Scientist: The target is a TPR_REGION domain-containing protein from Nitrosomonadales: MDSEQFYVSAWFAQGVAFDNVEQYADAVEAYRRALRIKPDYIDAWYNLGVCYSNLKKYGLAVLSYEEAVRLDPDRASAWFNLGVAYYYLDKRDKVREIYQVLRKLDLAMAEEFSKAVFTEFRINPSAHFSSPPDI

The starting binder is: MNTDKLKQFLINGYEDFLDVQKEEPEEGDILLDILEFIKKLFEKVRDNSKSKDKRRKAREVIALIDELISKVKAVMAQ

Co-folded model of the target and the binder:
Amino acid sequence: MDSEQFYVSAWFAQGVAFDNVEQYADAVEAYRRALRIKPDYIDAWYNLGVCYSNLKKYGLAVLSYEEAVRLDPDRASAWFNLGVAYYYLDKRDKVREIYQVLRKLDLAMAEEFSKAVFTEFRINPSAHFSSPPDI
Amino acid sequence: MNTDKLKQFLINGYEDFLDVQKEEPEEGDILLDILEFIKKLFEKVRDNSKSKDKRRKAREVIALIDELISKVKAVMAQ
């Protein structure tokens, strides 16, 4: 274990703590510090996206989630939240593309996504931004 | 508020500290500063939240942090 991993872990934990108390702007700063040391930290990119989504900064959320899915294309939760962020940006073609990705990865999550973004009545899609999902 | 992952990340951070503490003595002080800071965030939840569940979860996080602070200090005294 080198010292960089210690600092990455420390900044990441601080970001998670800020998330838990809904101080999303402070969480953003902590996650960005972890990413300056380890730019391939999938969980930090994902959590950064969640923080930006809760701040309603959906353009920045998209950039963050896109890094998470680039680093781990099988992370269905990151695709889900990317799709919801695109939904709030009115990027309908992207929303449809992501739905197809989710169907290949996790049918139950694809169904939940479809209910959130394709129907007039929807389950609150912002609920996925209120806390990071488990790994 | 779901604190289970935070508790795990705090434990992992302590374990990472143990792995490097002989080579990098400054990490103990940094970890203590971070633990104290996070403790203060959850003390505000314990003292101010109207949710019994959030207050209970905050107390659990604070208890873990106090345990980790004690362990870090003991390691640093060696």

Colleague: Every structure and outcome here reflects how a prediction model sees the interface, and none is a laboratory measurement.

Scientist: What does K5->E/F9->L/L41->Y do to the binder? K5 has no steady partner, F9 lies against target F12 and V16, and L41 against target A17 and F18.

Colleague: It ranks far worse, with no reliable placement on the target. Altering two hydrophobic contacts may spoil the fit, but no single swap can be blamed.

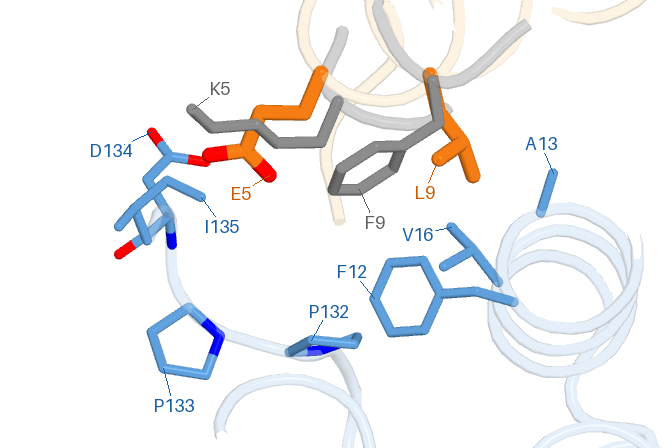
Binder swaps F9->L/K5->E are overlaid on the parent's pose near target F12, V16 and I135, with old side chains gray, new ones orange and target residues blue. Dashes in these pictures mark polar contacts in a single prediction; the discussion ignores those that don't recur across predictions.

Scientist: And V20->A/K54->E? Binder V20 touches target M1 and D2, while K54 grazes target E22.

Colleague: Computed binding goes down sharply, and the docking is uncertain. Alanine may cover too little surface, or the new glutamate may repel target E22.

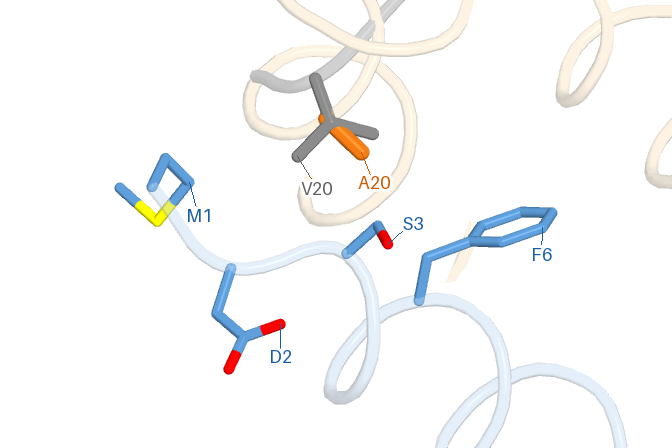
Binder swap V20->A is shown with target M1, D2, S3 and F6.

Scientist: What about G13->S/L31->Y/F42->A? Binder G13 just brushes target F6, L31 rests on that ring, and F42 covers target A17, N20 and V21.

Colleague: This variant underperforms in silico and has no dependable pose. Removing the broad F42 side chain is one plausible cause.

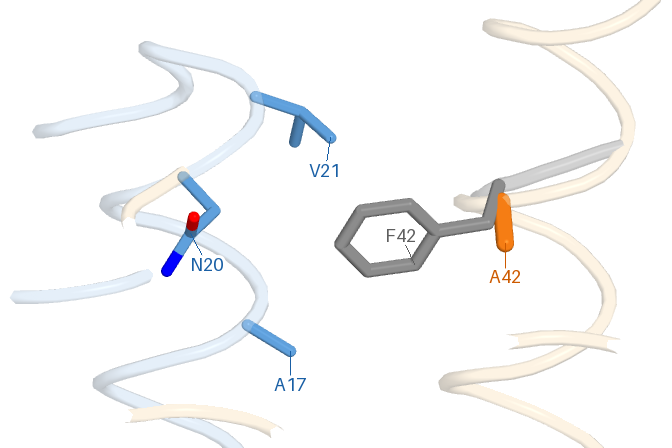
Binder swap F42->A is overlaid on the parent's pose beside target A17, N20 and V21.

Scientist: Suppose that glycine in helix 1, at the edge of target F6, changes alone: G13->L.

Colleague: That ranks far better and becomes the parent sequence. Leucine meets target F6, S9 and A10, probably filling space that glycine leaves empty, and it generally suits a helix better. Elsewhere, binder N2 gains a backbone hydrogen bond to target N20.

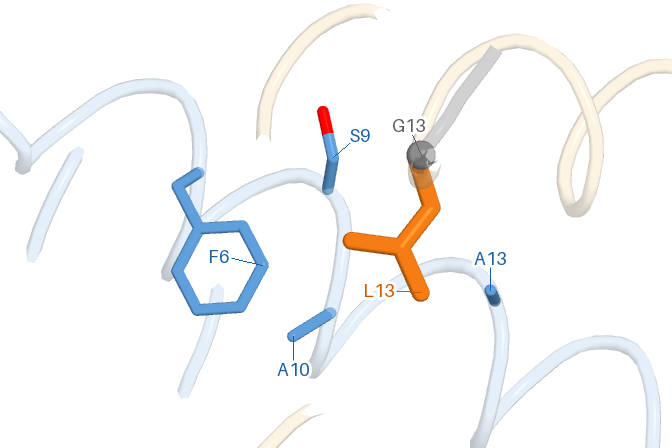
Binder swap G13->L appears among target F6, S9, A10 and A13.

Scientist: How does F17->Y/E27->H fare? Both binder residues touch target F6, and E27 also contacts and hydrogen-bonds to target Y7.

Colleague: It is predicted to be tolerated, without gain, so the parent sequence stays. Those contacts persist, and H27 adds a hydrogen bond to target S3, which may merely replace one with water.

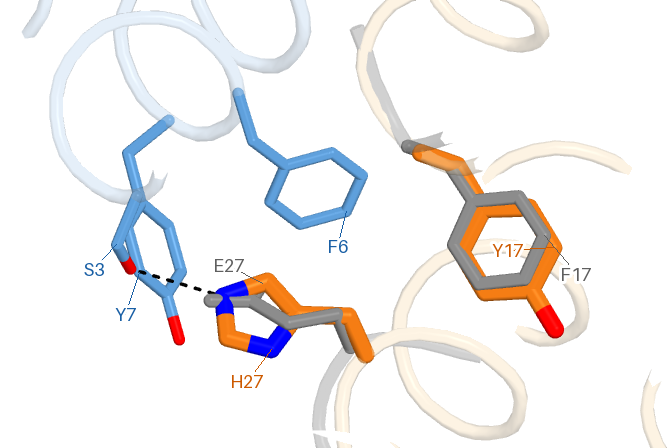
Binder swaps E27->H/F17->Y are drawn with target S3, F6 and Y7.

Scientist: Binder L13 sits against target F6, S9 and A10. What happens with L13->F?

Colleague: It is predicted to impair binding severely. The ring keeps those partners and reaches target A13, but binder F9 leaves target V16 and binder N2 loses its hydrogen bond. The extra bulk seems to displace other contacts.

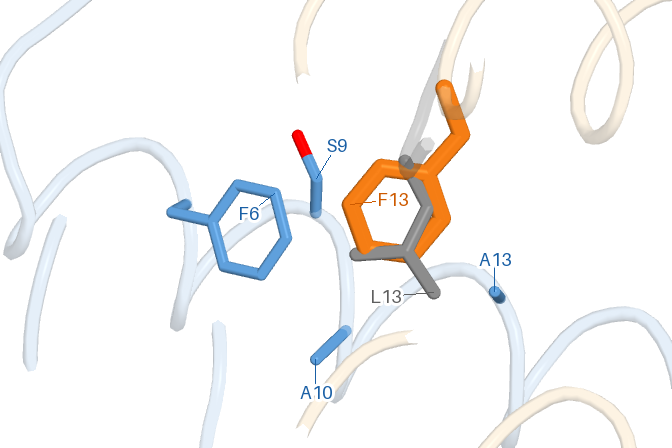
Binder swap L13->F is shown against target F6, S9, A10 and A13.

Scientist: And D19->K/E24->H/E27->T? Binder D19 touches target M1, the loop residue E24 touches target S3, and E27 engages target F6 and Y7.

Colleague: This outperforms the parent sequence in silico, and all three swaps carry forward. K19 and H24 keep the old contacts, H24 adds a hydrogen bond to the target M1 backbone, and T27 retains only target F6. Shedding negative charge near the target's acidic N-terminus may help, though the swaps' effects cannot be separated.

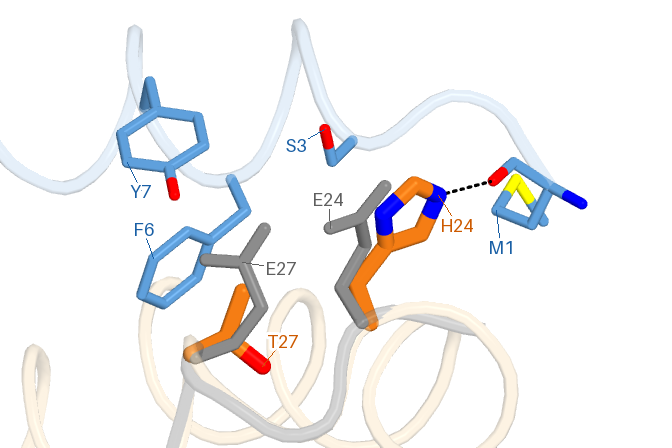
Binder swaps E27->T/E24->H appear beside target M1, S3, F6 and Y7.

Scientist: In binder helix 2, I30 contacts target F6 and Y7, and L41 now contacts target F18. What of I30->M/L41->A?

Colleague: Computed binding goes down. Methionine trades target F6 for W11, while alanine still reaches target F18. Thinner coverage of either phenylalanine could be responsible.

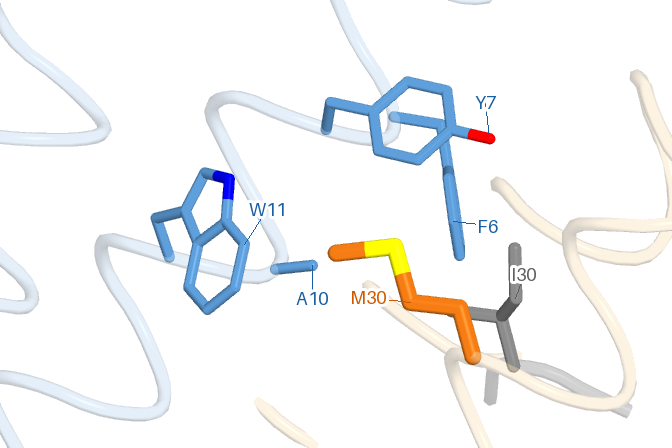
Binder swap I30->M is drawn with target F6, Y7, A10 and W11.

Scientist: What does L31->R do, where the binder's leucine leans on target F6?

Colleague: It is predicted to be highly damaging, and no convincing complex emerges. A charged group is probably costly to bury in this hydrophobic spot.

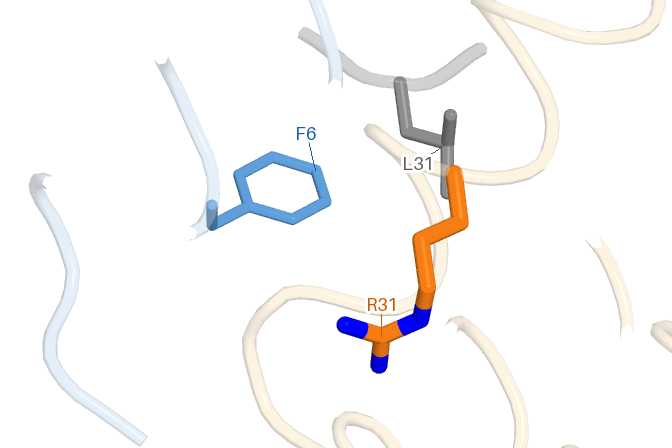
Binder swap L31->R is shown near target F6.

Scientist: And T27->I/L31->W? Both binder positions border target F6.

Colleague: The pair ranks far worse. Both still touch that ring and I27 adds target Y7, but hydrogen bonds vanish from binder D16 to target S9 and from binder N2 to target N20. Tryptophan may wedge the surfaces apart, although isoleucine could contribute.

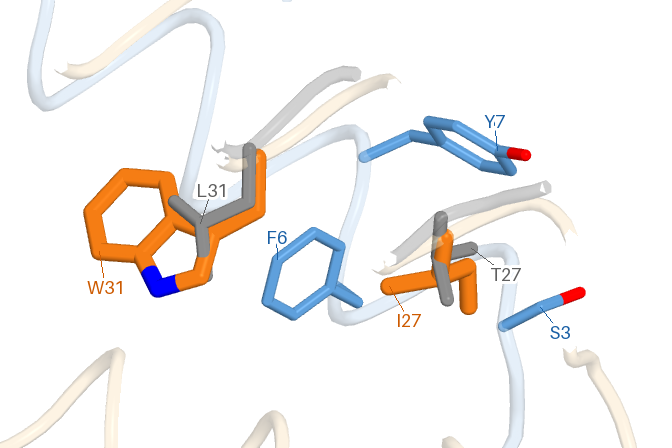
Binder swaps T27->I/L31->W appear with target S3, F6 and Y7.

Scientist: What about L13->Y, at the binder leucine facing target F6, S9 and A10?

Colleague: It underperforms in silico. Tyrosine keeps those neighbors and hydrogen-bonds to the backbone of target F6 and A10, yet binder N2 and D16 lose their hydrogen bonds. As with phenylalanine, the ring looks too large.

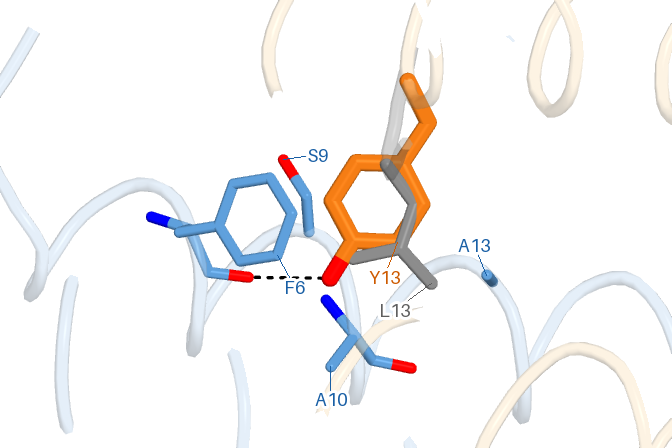
Binder swap L13->Y is drawn among target F6, S9, A10 and A13.

Scientist: Consider M1->T/K5->Y/L13->F. Binder M1 touches target N20, K5 now engages target D134 and I135, and L13 meets target F6, S9 and A10.

Colleague: That ranks worse. T1 makes a backbone hydrogen bond to target D134, Y5 lies on target F12, V16 and P132, and F13 adds target A13. Phenylalanine is the likeliest cause, given its effect alone.

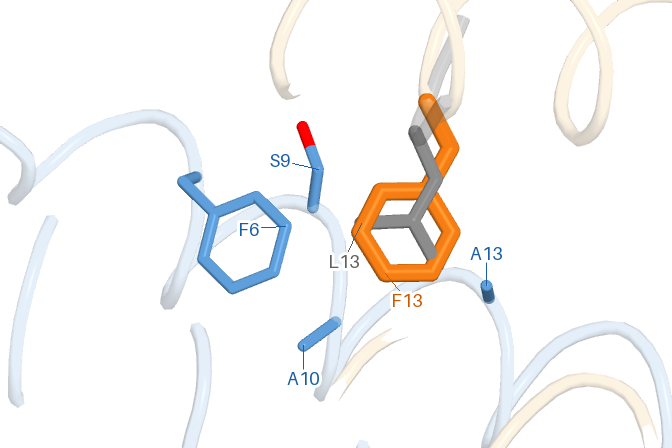
Binder swap L13->F appears in this variant beside target F6, S9, A10 and A13.

Scientist: How about D16->P/H24->R? Binder D16 touches target F6 and hydrogen-bonds to target S9, while H24 bonds to the target M1 backbone and touches target S3.

Colleague: Computed binding goes down steeply. Proline contacts target Q5 and F6, and arginine stays by target S3, but both hydrogen bonds disappear. Proline may also distort helix 1.

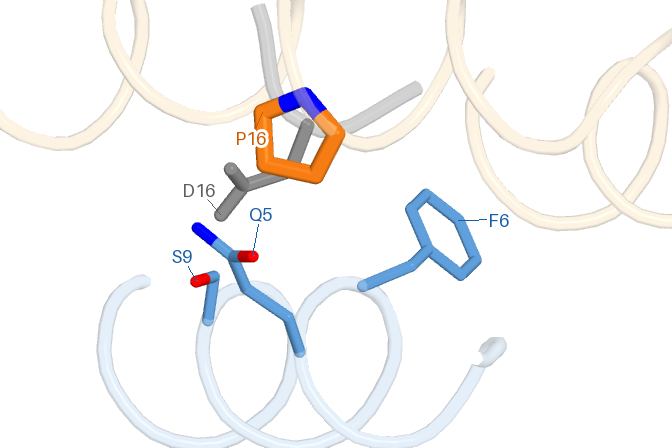
Binder swap D16->P is shown with target Q5, F6 and S9.

Scientist: Binder I34 rests against target Q14. What follows from I34->F?

Colleague: The ranking is essentially unchanged, so isoleucine stays. The ring spans target A10, W11 and Q14, while binder I38 loses target Q14, so gains and losses may cancel.

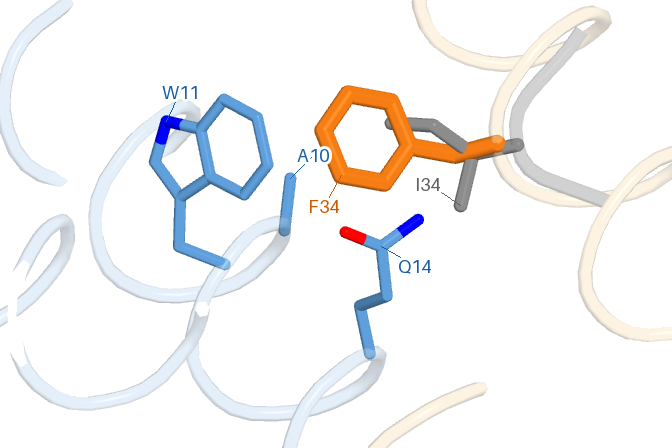
Binder swap I34->F is drawn against target A10, W11 and Q14.

Scientist: And F17->M, where the binder's ring meets target F6?

Colleague: It ranks about level and is not kept. Methionine makes the same contact, suggesting that this position needs hydrophobic surface more than an aromatic ring.

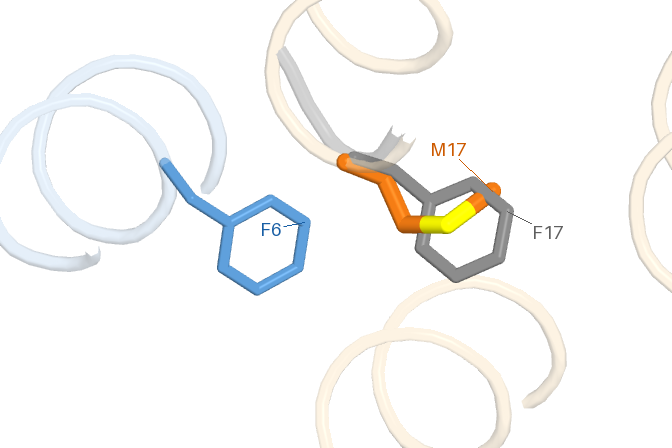
Binder swap F17->M appears next to target F6.

Scientist: What does I38->L/L41->T do? Binder I38 touches target Q14 and A17, and L41 touches target F18.

Colleague: It is predicted to impair binding. L38 keeps only target A17, and T41 meets target V21 instead of F18. A small polar residue may suit that greasy patch poorly, but the reshaping at 38 could also matter.

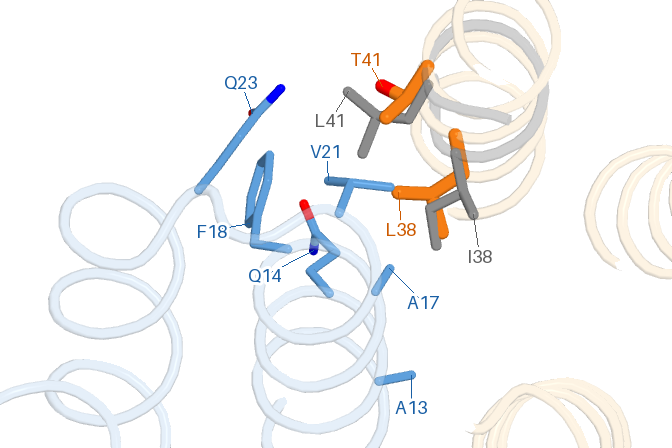
Binder swaps I38->L/L41->T are shown near target Q14, A17, F18 and V21.

Scientist: And N2->Y/E23->Q? Binder N2 has its backbone hydrogen bond to target N20, and E23 bonds to the target M1 backbone.

Colleague: Computed binding holds about steady, and the parent sequence stands. Y2 keeps the backbone bond and adds target P132, while Q23 only skims target M1, perhaps an even trade.

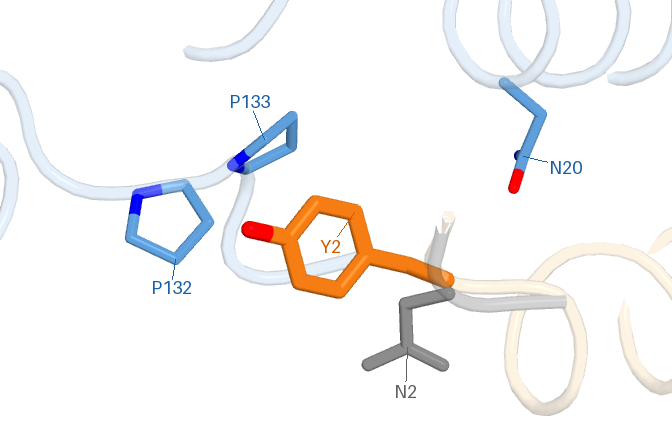
Binder swap N2->Y is drawn with target N20, P132 and P133.

Scientist: What about F9->A/F37->M? Binder F9 contacts target F12, V16 and I135, and F37 contacts target F18.

Colleague: The pair is predicted to be advantageous and is carried forward. A9 sits against target F12 and A13, M37 reaches target Q14 and F18, and binder L41 gains target A17 and V21. Slimmer side chains may let the helices settle more snugly, though neither swap can take the credit alone.

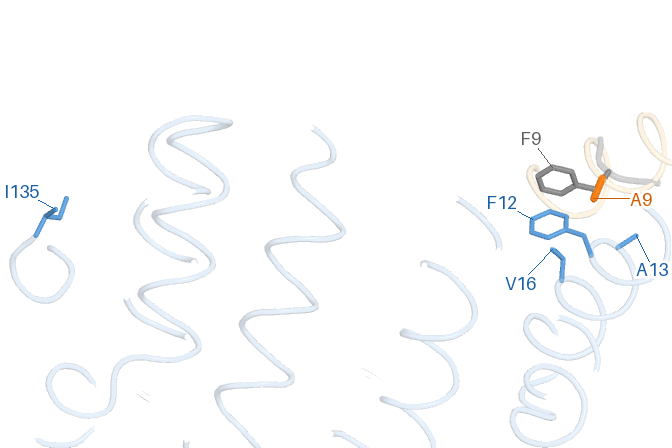
Binder swap F9->A appears with target F12, A13, V16 and I135.

Scientist: Which design ranks best overall?

Colleague: The one carrying F9->A/G13->L/D19->K/E24->H/E27->T/F37->M, which ranks far better than the start and has a confidently predicted interface: MNTDKLKQALINLYEDFLKVQKEHPETGDILLDILEMIKKLFEKVRDNSKSKDKRRKAREVIALIDELISKVKAVMAQ

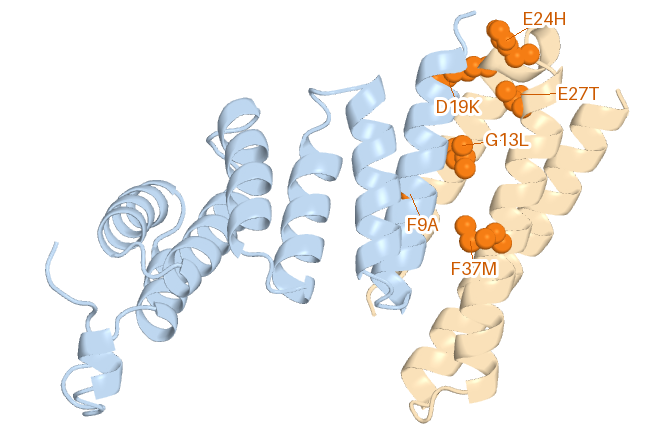
The whole final complex shows the target in pale blue and the binder in pale orange, with side chains that differ from the start as orange spheres.

Scientist: So what does this target want from a binder?

Colleague: The predictions favor a closely fitted hydrophobic face on two helices. The clearest preference is leucine at binder position 13, against target F6, S9 and A10. Binder F17, V20, T27, I30 and L31 also surround target F6, with methionine tolerated at 17. Further along, binder L6, I38, L41 and F42 cover the patch around target A17, and position 34 accepts isoleucine or phenylalanine.

At the edges, the favored designs keep hydrogen bonds from binder N2, D16 and H24 to target N20, S9 and M1, respectively. Binder A9 with M37, and the less acidic K19, H24 and T27, are supported only as groups.

The predictions argue against phenylalanine or tyrosine at binder position 13 and arginine at 31. Combined swaps also cast doubt on large rings at 31, proline at 16, and small residues at 20, 41 or 42. Extra contacts offer little predicted benefit when they displace existing ones.